The binder, an antibody Fv, covered a patch of the antibiotic biosynthesis monooxygenase from Cupriavidus sp. SK-4 where helices, strands and a proline-containing loop came together. Much of this surface was nonpolar, with charged side chains scattered among the hydrophobic ones.

Target sequence: MGVNAMPGSGTVIMTTDLRIKENEEQAAIGILDALAASSRAEQGCVSYCYYRAKGDKATYFLLEKWEDKAAFARHRESAHLRSGLDALAALWELPPAFKAWIEA

Starting design: VH: QVQLQESGPGLVKPSQTLSLSCTVSGGSISTYLVDYSWIRQYPGKGLEWIGYIFYKGLTLYNPSLKSRITISQHTSENQFSLKLNSVTVADTAVYYCARLPLGPVDEDPQSIWGQGTMVTVSS VL: QSVLTQPPSASGSPGQSVTISCTGTSSDIGGDTEVSWYQHHPGKAPKLIISEDSDRPSGVPDRFSGSKSGNTASLTVSGLQAEDEAEYYCSSIDEGRRYVFGGGTKLTVL

Backbone model:
């Protein structure tokens, strides 16, 4: 399926596994809350949520859905994403792991 | 256009420290959410990942080498570096620096590699 | 520390198709990991030809295709040409975010 030539086609579903440094969890939550709020306000954001692993304060899971590739591309270039990731990067124990999904 | 170039000595004596630099041109080493890797290949053998430095200075190393490796970011010179301690003949290889694509978030994933620099460990 | 197993060699005649396998475990090929393939001609830098299991970077001919099923990733080169003679490496990222390369497959075009 050749979707590269048709910007904006197809829902974008992304997950991110985050590992946060010990004792930085409250700072990370504050940053994630702000990032999620700003991202949900973007045109084309279907959902933007994050979760903490049960029993592990340092592990977080981000799930985001965008209407199409164009919406995701605008998100990738947004000032709030850049600011959020700059702040969050100081708190990472490991680099984020990203995964793309399609609807089953 | 982003380009990478390795620099450093081509000959190092056993037990010494191998030091290499990778200069980034046409872009910034502080590029958003990328990793800058060192990868090597002994002639006639496969590729071996040495380690990388990730956005804002986070480093990860190949476990088999990690006791001997230091990778550092030198933002003012737009460079990153590799130090490999206590070298032996087994460390003779072509050393590449590379900027590897950020997973599934890339619209058009590309890798950017230097030309490679041959390092010989010999008495 | 994952080990990705590739056949050491593969061969085909011009115009034919060759498939190179890369087998690991559920933690390095299966499940949540993503496989990349690199083409390496002697004396040149490696070149990424497949990412995210099956995506081709721009500039890579569509005769290169990638797929993954279970714990095995596959690179298929169709319509073989002389310039496809090279070493091919699979790569993945383990749970600790470290790159792992397969041992490489030397593809010979007969």
């Amino acid at each position: 399926m050749g979707v590269n030539a048709m910007p904006g086609s197809g829902t974008v579903i992304m997950t991110t596994d985050l590992r946060i440094k010990e004792n930085e969890e409250q700072a990370a939550i504050g940053i994630l809350d702000a990032l999620a709020a700003s991202s949900r306000a973007e045109q084309g954001c279907v959902s933007y949520c994050y979760y903490r692993a049960k029993g592990d304060k340092a592990t977080y899971f981000l799930l985001e859905k965008w209407e199409d590739k164009a919406a995701f591309a605008r998100h990738r270039e947004s000032a709030h994403l850049r600011s959020g990731l700059d702040a969050l990067a100081a708190l990472w124990e490991l680099p984020p792991a990203f995964k793309a999904w399609i609807e089953a | 256009q982003v380009q990478l170039q390795e620099s450093g000595p081509g000959l190092v004596k056993p037990s010494q420290t191998l030091s290499l630099s990778c200069t980034v041109s046409g872009g910034s080493i502080s590029t958003y959410l990328v990793d800058y890797s060192w990868i090597r290949q002994y002639p006639g053998k496969g590729l071996e990942w040495i380690g990388y430095i990730f956005y804002k200075g986070l480093t990860l190393y190949n476990p088999s080498l990690k006791s001997r490796i230091t990778i550092s970011q030198h933002t003012s010179e737009n460079q990153f570096s590799l130090k490999l301690n206590s070298v032996t003949v087994a460390d003779t290889a072509v050393y590449y620096c590379a900027r590897l694509p950020l997973g599934p978030v890339d619209e058009d994933p590309q890798s950017i590699w230097g030309q490679g620099t041959m390092v010989t460990v010999s008495s | 520390q994952s080990v990705l197993t590739q056949p050491p060699s593969a061969s085909g005649s011009p115009g034919q198709s060759v498939t190179i396998s890369c087998t690991g475990t559920s933690s390095d090929i299966g499940g949540d990991t993503e496989v990349s393939w690199y083409q390496h001609h002697p004396g040149k830098a490696p070149k990424l030809i497949i990412s995210e299991d099956s995506d081709r970077p721009s500039g890579v001919p569509d005769r290169f295709s990638g797929s993954k099923s279970g714990n095995t990733a596959s690179l298929t080169v169709s319509g073989l040409q002389a310039e496809d003679e090279a070493e091919y490496y699979c790569s993945s990222i383990d749970e600790g975010r470290r790159y792992v390369f397969g041992g490489g497959t030397k593809l010979t075009v007969l």

All structures and outcomes here were predicted by a structural model and, though plausible, were never checked by experiment. Binder residues carry H: for the heavy chain or L: for the light chain and are numbered sequentially along each, while target residues have no prefix. Each mutant was made from, and compared with, the current lead, which at first was the starting design.

## Mutant 1: L:R97K

L:R97K, in CDR-L3, greatly reduced predicted binding. The arginine had rested against L94, P95 and A97 and hydrogen-bonded to the P95 backbone. Lysine kept the charge and still reached L94 and P95, but lost A97 and the hydrogen bond. This suggested that the site needed the broad, flat guanidinium group more than a positive charge alone.

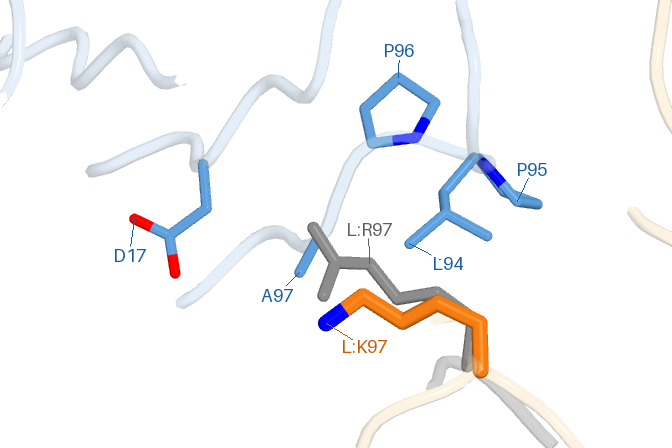
L:R97K beside target D17 and L94 to A97, with the old side chain gray, the new one orange and target residues blue. Throughout, dashed lines are the polar contacts of just the one model drawn; the text counts only contacts that most of the models share.

## Mutant 2: H:F54M, H:L58A

With H:F54M and H:L58A together in CDR-H2, predicted binding was sharply reduced. The phenylalanine had covered W92, P95 and P96, and the leucine L94 and P95. The mutant could not be placed reliably, so its contacts were unknown. Removing both a ring and a branched side chain probably left the target loop poorly covered.

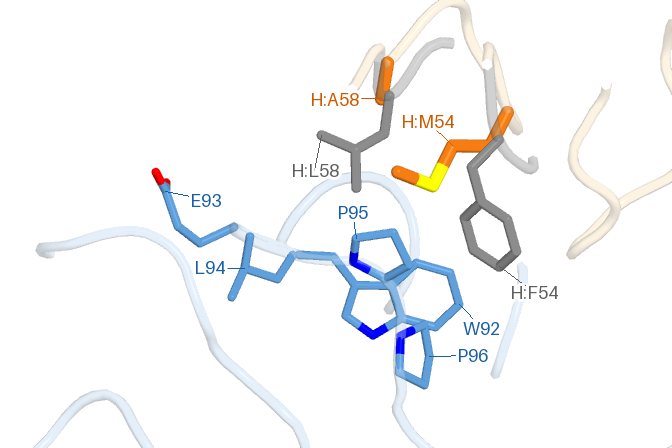
H:F54M and H:L58A, overlaid on the earlier pose, near target W92 to P96.

## Mutant 3: H:Y52L, H:Y55G, L:E34K

Combining H:Y52L and H:Y55G in CDR-H2 with L:E34K in CDR-L1 strongly reduced predicted binding. H:Y52 had touched P95, H:Y55 had hydrogen-bonded to D86 while lying against A89 and W92, and L:E34 had grazed K99. None of the replacements held a lasting contact, although H:Y32 picked up D86. Losing the tyrosines was a plausible cause, but could not be separated from the charge reversal.

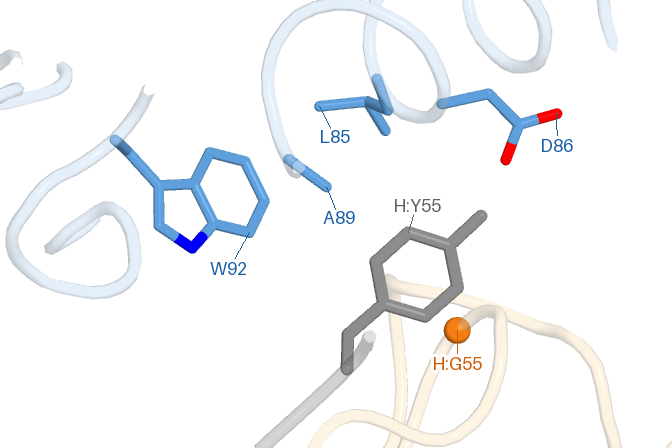
H:Y55G with target L85, D86, A89 and W92.

## Mutant 4: H:Y52N

On its own, H:Y52N reduced predicted binding. The short, polar asparagine gave up the tyrosine's contact with P95. L:R97 also left L94 and moved its backbone hydrogen bond from P95 to P96, so the ring may have helped keep the target loop aligned with the light chain.

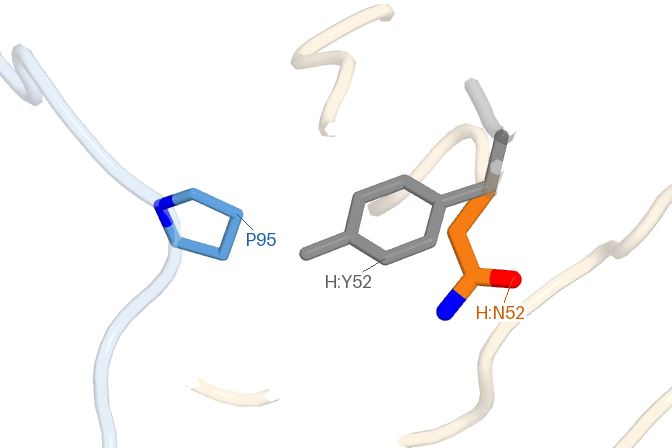
H:Y52N next to target P95.

## Mutant 5: H:L102V, L:G31L, L:R97S

This mutant carried H:L102V in CDR-H3, L:G31L in CDR-L1 and L:R97S, and its predicted binding was reduced. The valine gained F98, the new leucine brushed K99, and H:E107 formed a salt bridge with R76. Serine, however, scarcely reached L94 and P95 and lacked the arginine's backbone hydrogen bond, a loss that probably outweighed the gains. The starting design remained the current lead.

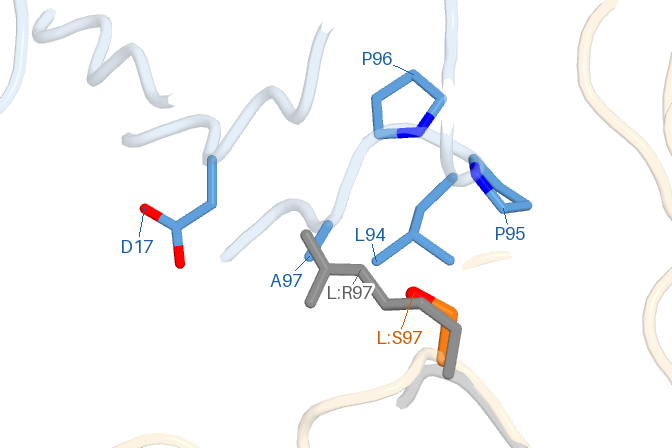
L:R97S with target D17 and L94 to A97.

## Mutant 6: H:Y32W

H:Y32W, in CDR-H1, improved predicted binding and was carried forward. Tyrosine had leaned on L85 alone, whereas tryptophan spanned R76, L81 and L85. The larger indole seemed to suit this helical surface, where leucines and the long stem of an arginine offered a broad nonpolar face.

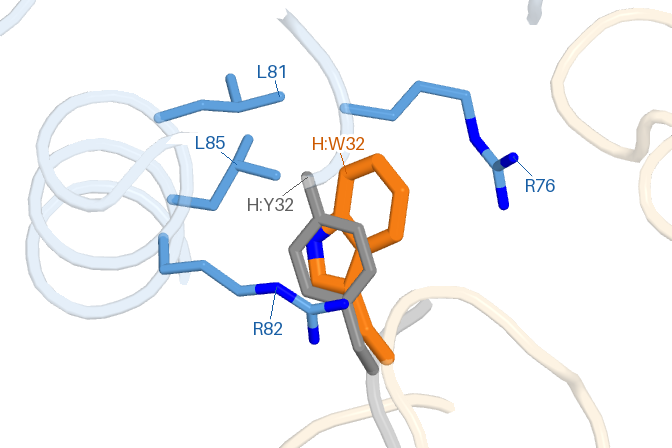
H:Y32W among target R76, L81, R82 and L85.

## Mutant 7: H:F54Y, H:G103I, H:P104V

When H:F54Y was joined by H:G103I and H:P104V in CDR-H3, predicted binding improved, and all three entered the current lead. Tyrosine preserved the ring contacts with W92, P95 and P96. H:I103, replacing a glycine with no stable contact, took over M14, F98, K99 and A100 from the former proline, while H:V104 stayed off the target.

H:V105 also changed partners, trading F98 and a backbone hydrogen bond to R76 for V12 and F72. The rearranged loop may have fitted the hydrophobic strands better, though no single mutation could be credited.

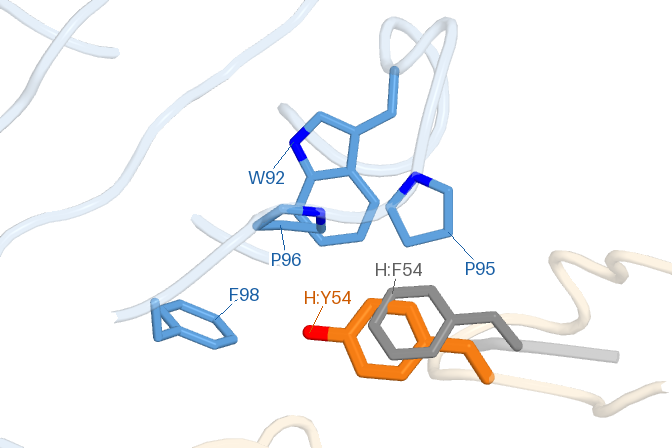
H:F54Y against target W92, P95, P96 and F98.

## Mutant 8: H:L58H, H:D106N

Pairing H:L58H with H:D106N in CDR-H3 reduced predicted binding by a wide margin. Histidine left the leucine's partners, W92 and P95, for A89 and a hydrogen bond to its backbone. The aspartate had lain against K69 and F72 and formed a salt bridge with R76, none of which the neutral asparagine retained. Either loss could have been costly.

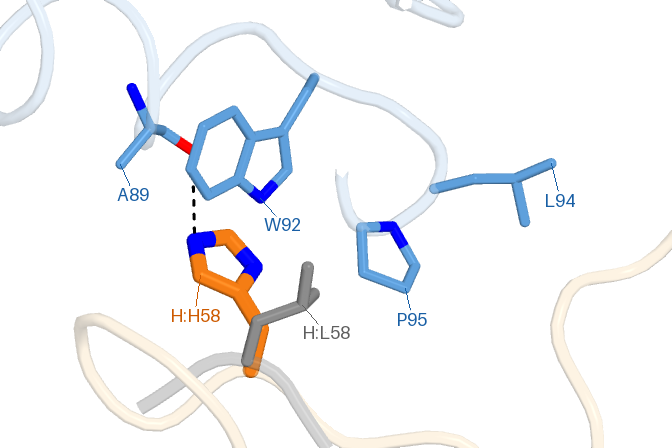
H:L58H with target A89, W92, L94 and P95.

## Mutant 9: L:G96R

After L:G96R in CDR-L3, predicted binding was essentially unchanged, and the mutation was not kept. Arginine settled against L94, which glycine had only skimmed. The added contact may have been too small to repay the cost of ordering a long, flexible side chain.

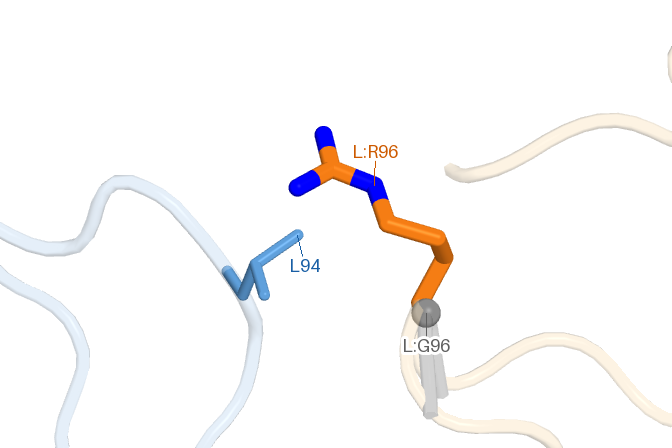
L:G96R beside target L94.

## Mutant 10: H:L58K

H:L58K reduced predicted binding. Like histidine, lysine abandoned W92 and P95 for A89 and its backbone. Farther off, H:L102 lost F98 and H:I103 lost M14. A new hydrogen bond was apparently a poor exchange for hydrophobic contact with the target loop.

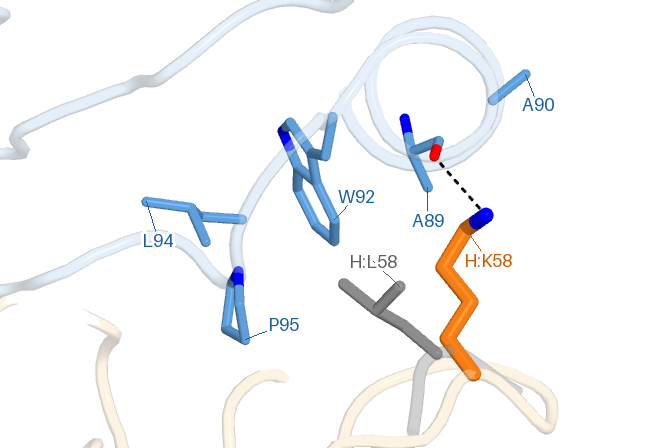
H:L58K near target A89, A90, W92, L94 and P95.

## Mutant 11: L:E34D

L:E34D left predicted binding about the same, so glutamate stayed. The shorter aspartate formed a salt bridge with K99, where glutamate had simply rested against it. Both placed a negative charge near the lysine, and the exact geometry seemed to matter little.

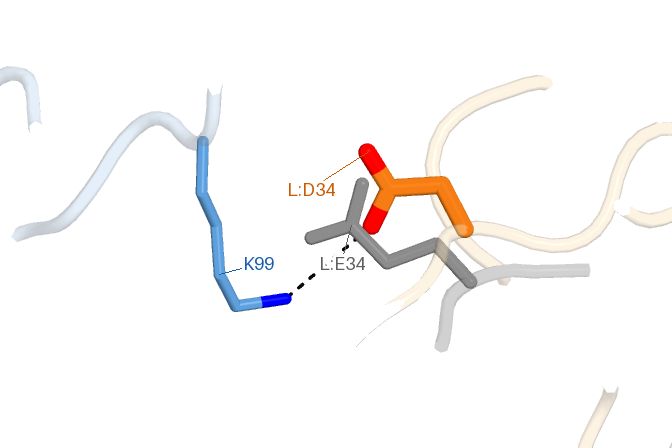
L:E34D beside target K99.

## Mutant 12: H:Y54I

With H:Y54I, predicted binding was greatly reduced. Isoleucine held W92 and P95 but missed P96. H:W32 moved from L81 and F98 toward D86 and A89, and H:Y55 lost its hydrogen bond to D86. Aromatic faces stack well on proline, which may explain why phenylalanine and tyrosine both served here while a branched aliphatic side chain did not.

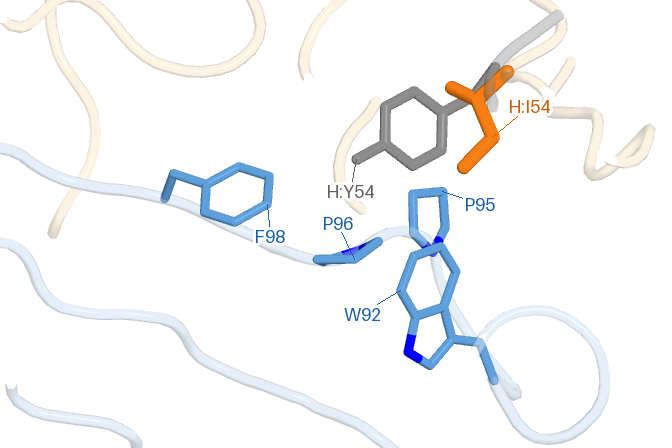
H:Y54I with target W92, P95, P96 and F98.

## Mutant 13: H:I103V, L:R97Y

H:I103V together with L:R97Y severely reduced predicted binding. The binder shifted on the target. Valine made a backbone hydrogen bond to K69 in place of the isoleucine's strand contacts, and tyrosine sat at K99 and the A100 backbone, away from the loop that arginine had held. H:Y52 and H:Y54 lost P95 and W92 respectively, suggesting that one or both of the replaced residues had helped set the pose.

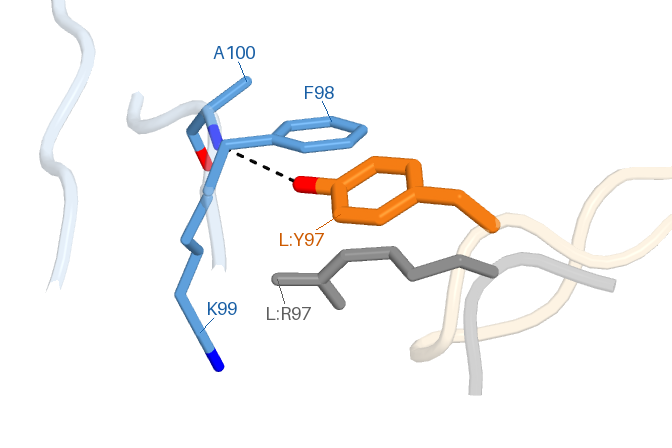
L:R97Y near target F98, K99 and A100, with the old binder overlaid on the new pose.

## Mutant 14: H:D106W, L:R97L

For the pair H:D106W and L:R97L, predicted binding was much reduced. No dependable placement emerged, so only the old contacts could be interpreted. Neither hydrophobic side chain could reproduce what it replaced, the salt bridge to R76 or the hydrogen bond to the P95 backbone, and both losses may have contributed.

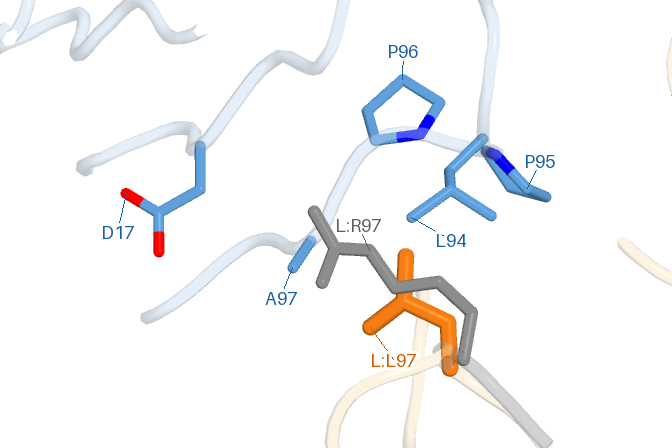
L:R97L, superimposed on the earlier pose, with target D17 and L94 to A97.

## Mutant 15: H:L102I, L:E34K

Introducing H:L102I and L:E34K reduced predicted binding. Isoleucine met F98 as leucine had, but the lysine lost the glutamate's contact with K99. Repulsion between like charges was a likely reason, although an effect of the altered branching at H:102 could not be excluded.

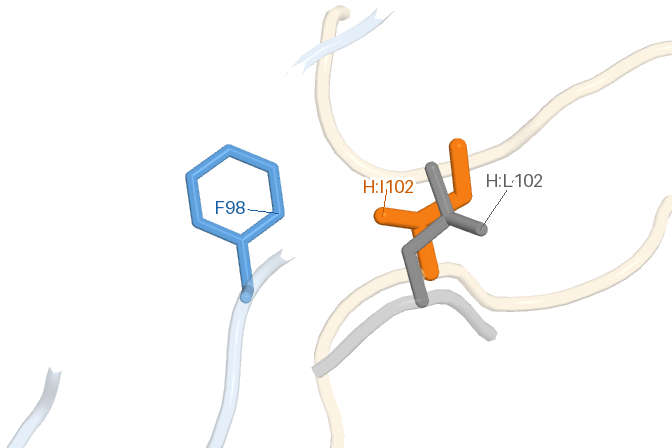
H:L102I against target F98.

## Mutant 16: H:L60V, H:V105I

With H:L60V in CDR-H2 and H:V105I in CDR-H3, predicted binding improved, and this mutant became the current lead. H:V60 maintained the contact with P95, and nearby H:L58 regained L94. H:I105 kept V12, F72 and A100 and extended to M14. Its extra carbon plausibly filled this hydrophobic patch more completely, but neither mutation was tested alone.

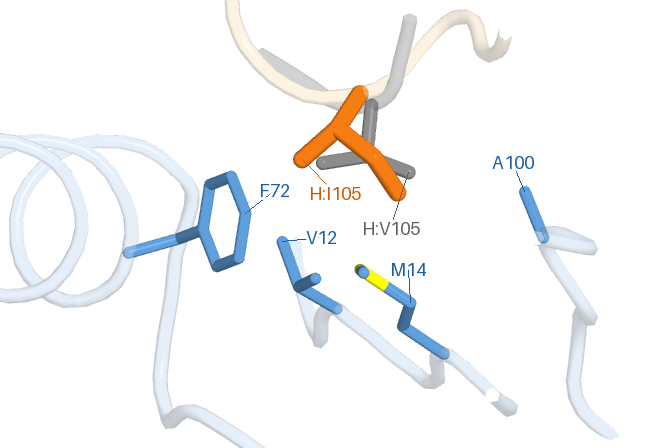
H:V105I among target V12, M14, F72 and A100.

## Mutant 17: H:I105T

H:I105T led to reduced predicted binding. Threonine withdrew from V12, M14, F72 and A100 and made only a glancing contact with R76. H:D106 gained a salt bridge to K69, evidently without making up the difference. Since the similarly shaped valine had occupied this patch, the polar hydroxyl was the probable problem.

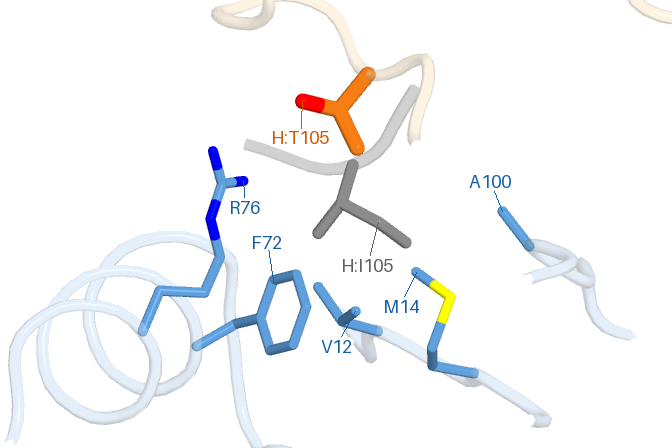
H:I105T with target V12, M14, F72, R76 and A100.

## Mutant 18: H:L58K

Repeated on the current lead, H:L58K greatly reduced predicted binding. Lysine again turned to A89 and its backbone, giving up W92, L94 and P95. This time the binder changed position, with H:W32 losing M14 and F98 and H:Y54 losing P96. Leucine's wider contact with the loop in this background may have made its removal more costly.

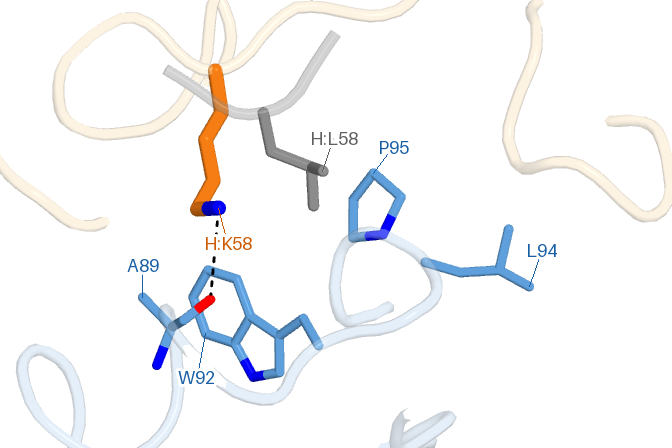
H:L58K beside target A89, W92, L94 and P95.

## The final design

Mutant 16 was the best design overall, with predicted binding greatly improved over the start. It carried H:Y32W, H:F54Y, H:L60V, H:G103I, H:P104V and H:V105I, and its light chain was unaltered.

Final design: VH: QVQLQESGPGLVKPSQTLSLSCTVSGGSISTWLVDYSWIRQYPGKGLEWIGYIYYKGLTVYNPSLKSRITISQHTSENQFSLKLNSVTVADTAVYYCARLPLIVIDEDPQSIWGQGTMVTVSS VL: QSVLTQPPSASGSPGQSVTISCTGTSSDIGGDTEVSWYQHHPGKAPKLIISEDSDRPSGVPDRFSGSKSGNTASLTVSGLQAEDEAEYYCSSIDEGRRYVFGGGTKLTVL

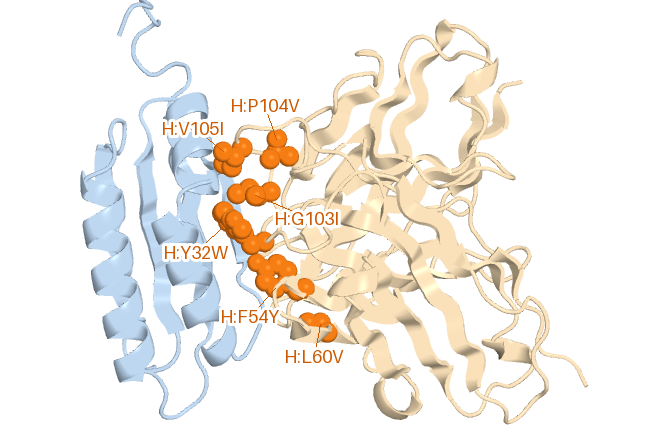
The final complex, with the target pale blue, the binder pale orange and side chains that differ from the start as orange spheres.

## What the target wanted

Around the target loop from W92 to P96, the predictions favored aromatic rings at H:52 and H:54, leucine at H:58, and arginine at L:97 to hydrogen-bond to the P95 backbone. Single mutations supported each of these choices. On the helical face they preferred tryptophan at H:32, and over the strands and F72 they favored branched hydrophobic residues, with isoleucine at H:103 and H:105.

Among the other polar contacts, the favored design kept tyrosine at H:55 for D86, aspartate at H:106 for R76 and an acidic residue at L:34 near K99, though these features were only ever removed alongside other mutations.

The changes to avoid, according to the predictions, were polar side chains at H:58 or H:105, loss of the CDR-H2 rings, replacement of L:R97 even by lysine, and probably a positive charge facing K99. Designs fared best when they extended hydrophobic coverage while keeping their hold on the loop around P95.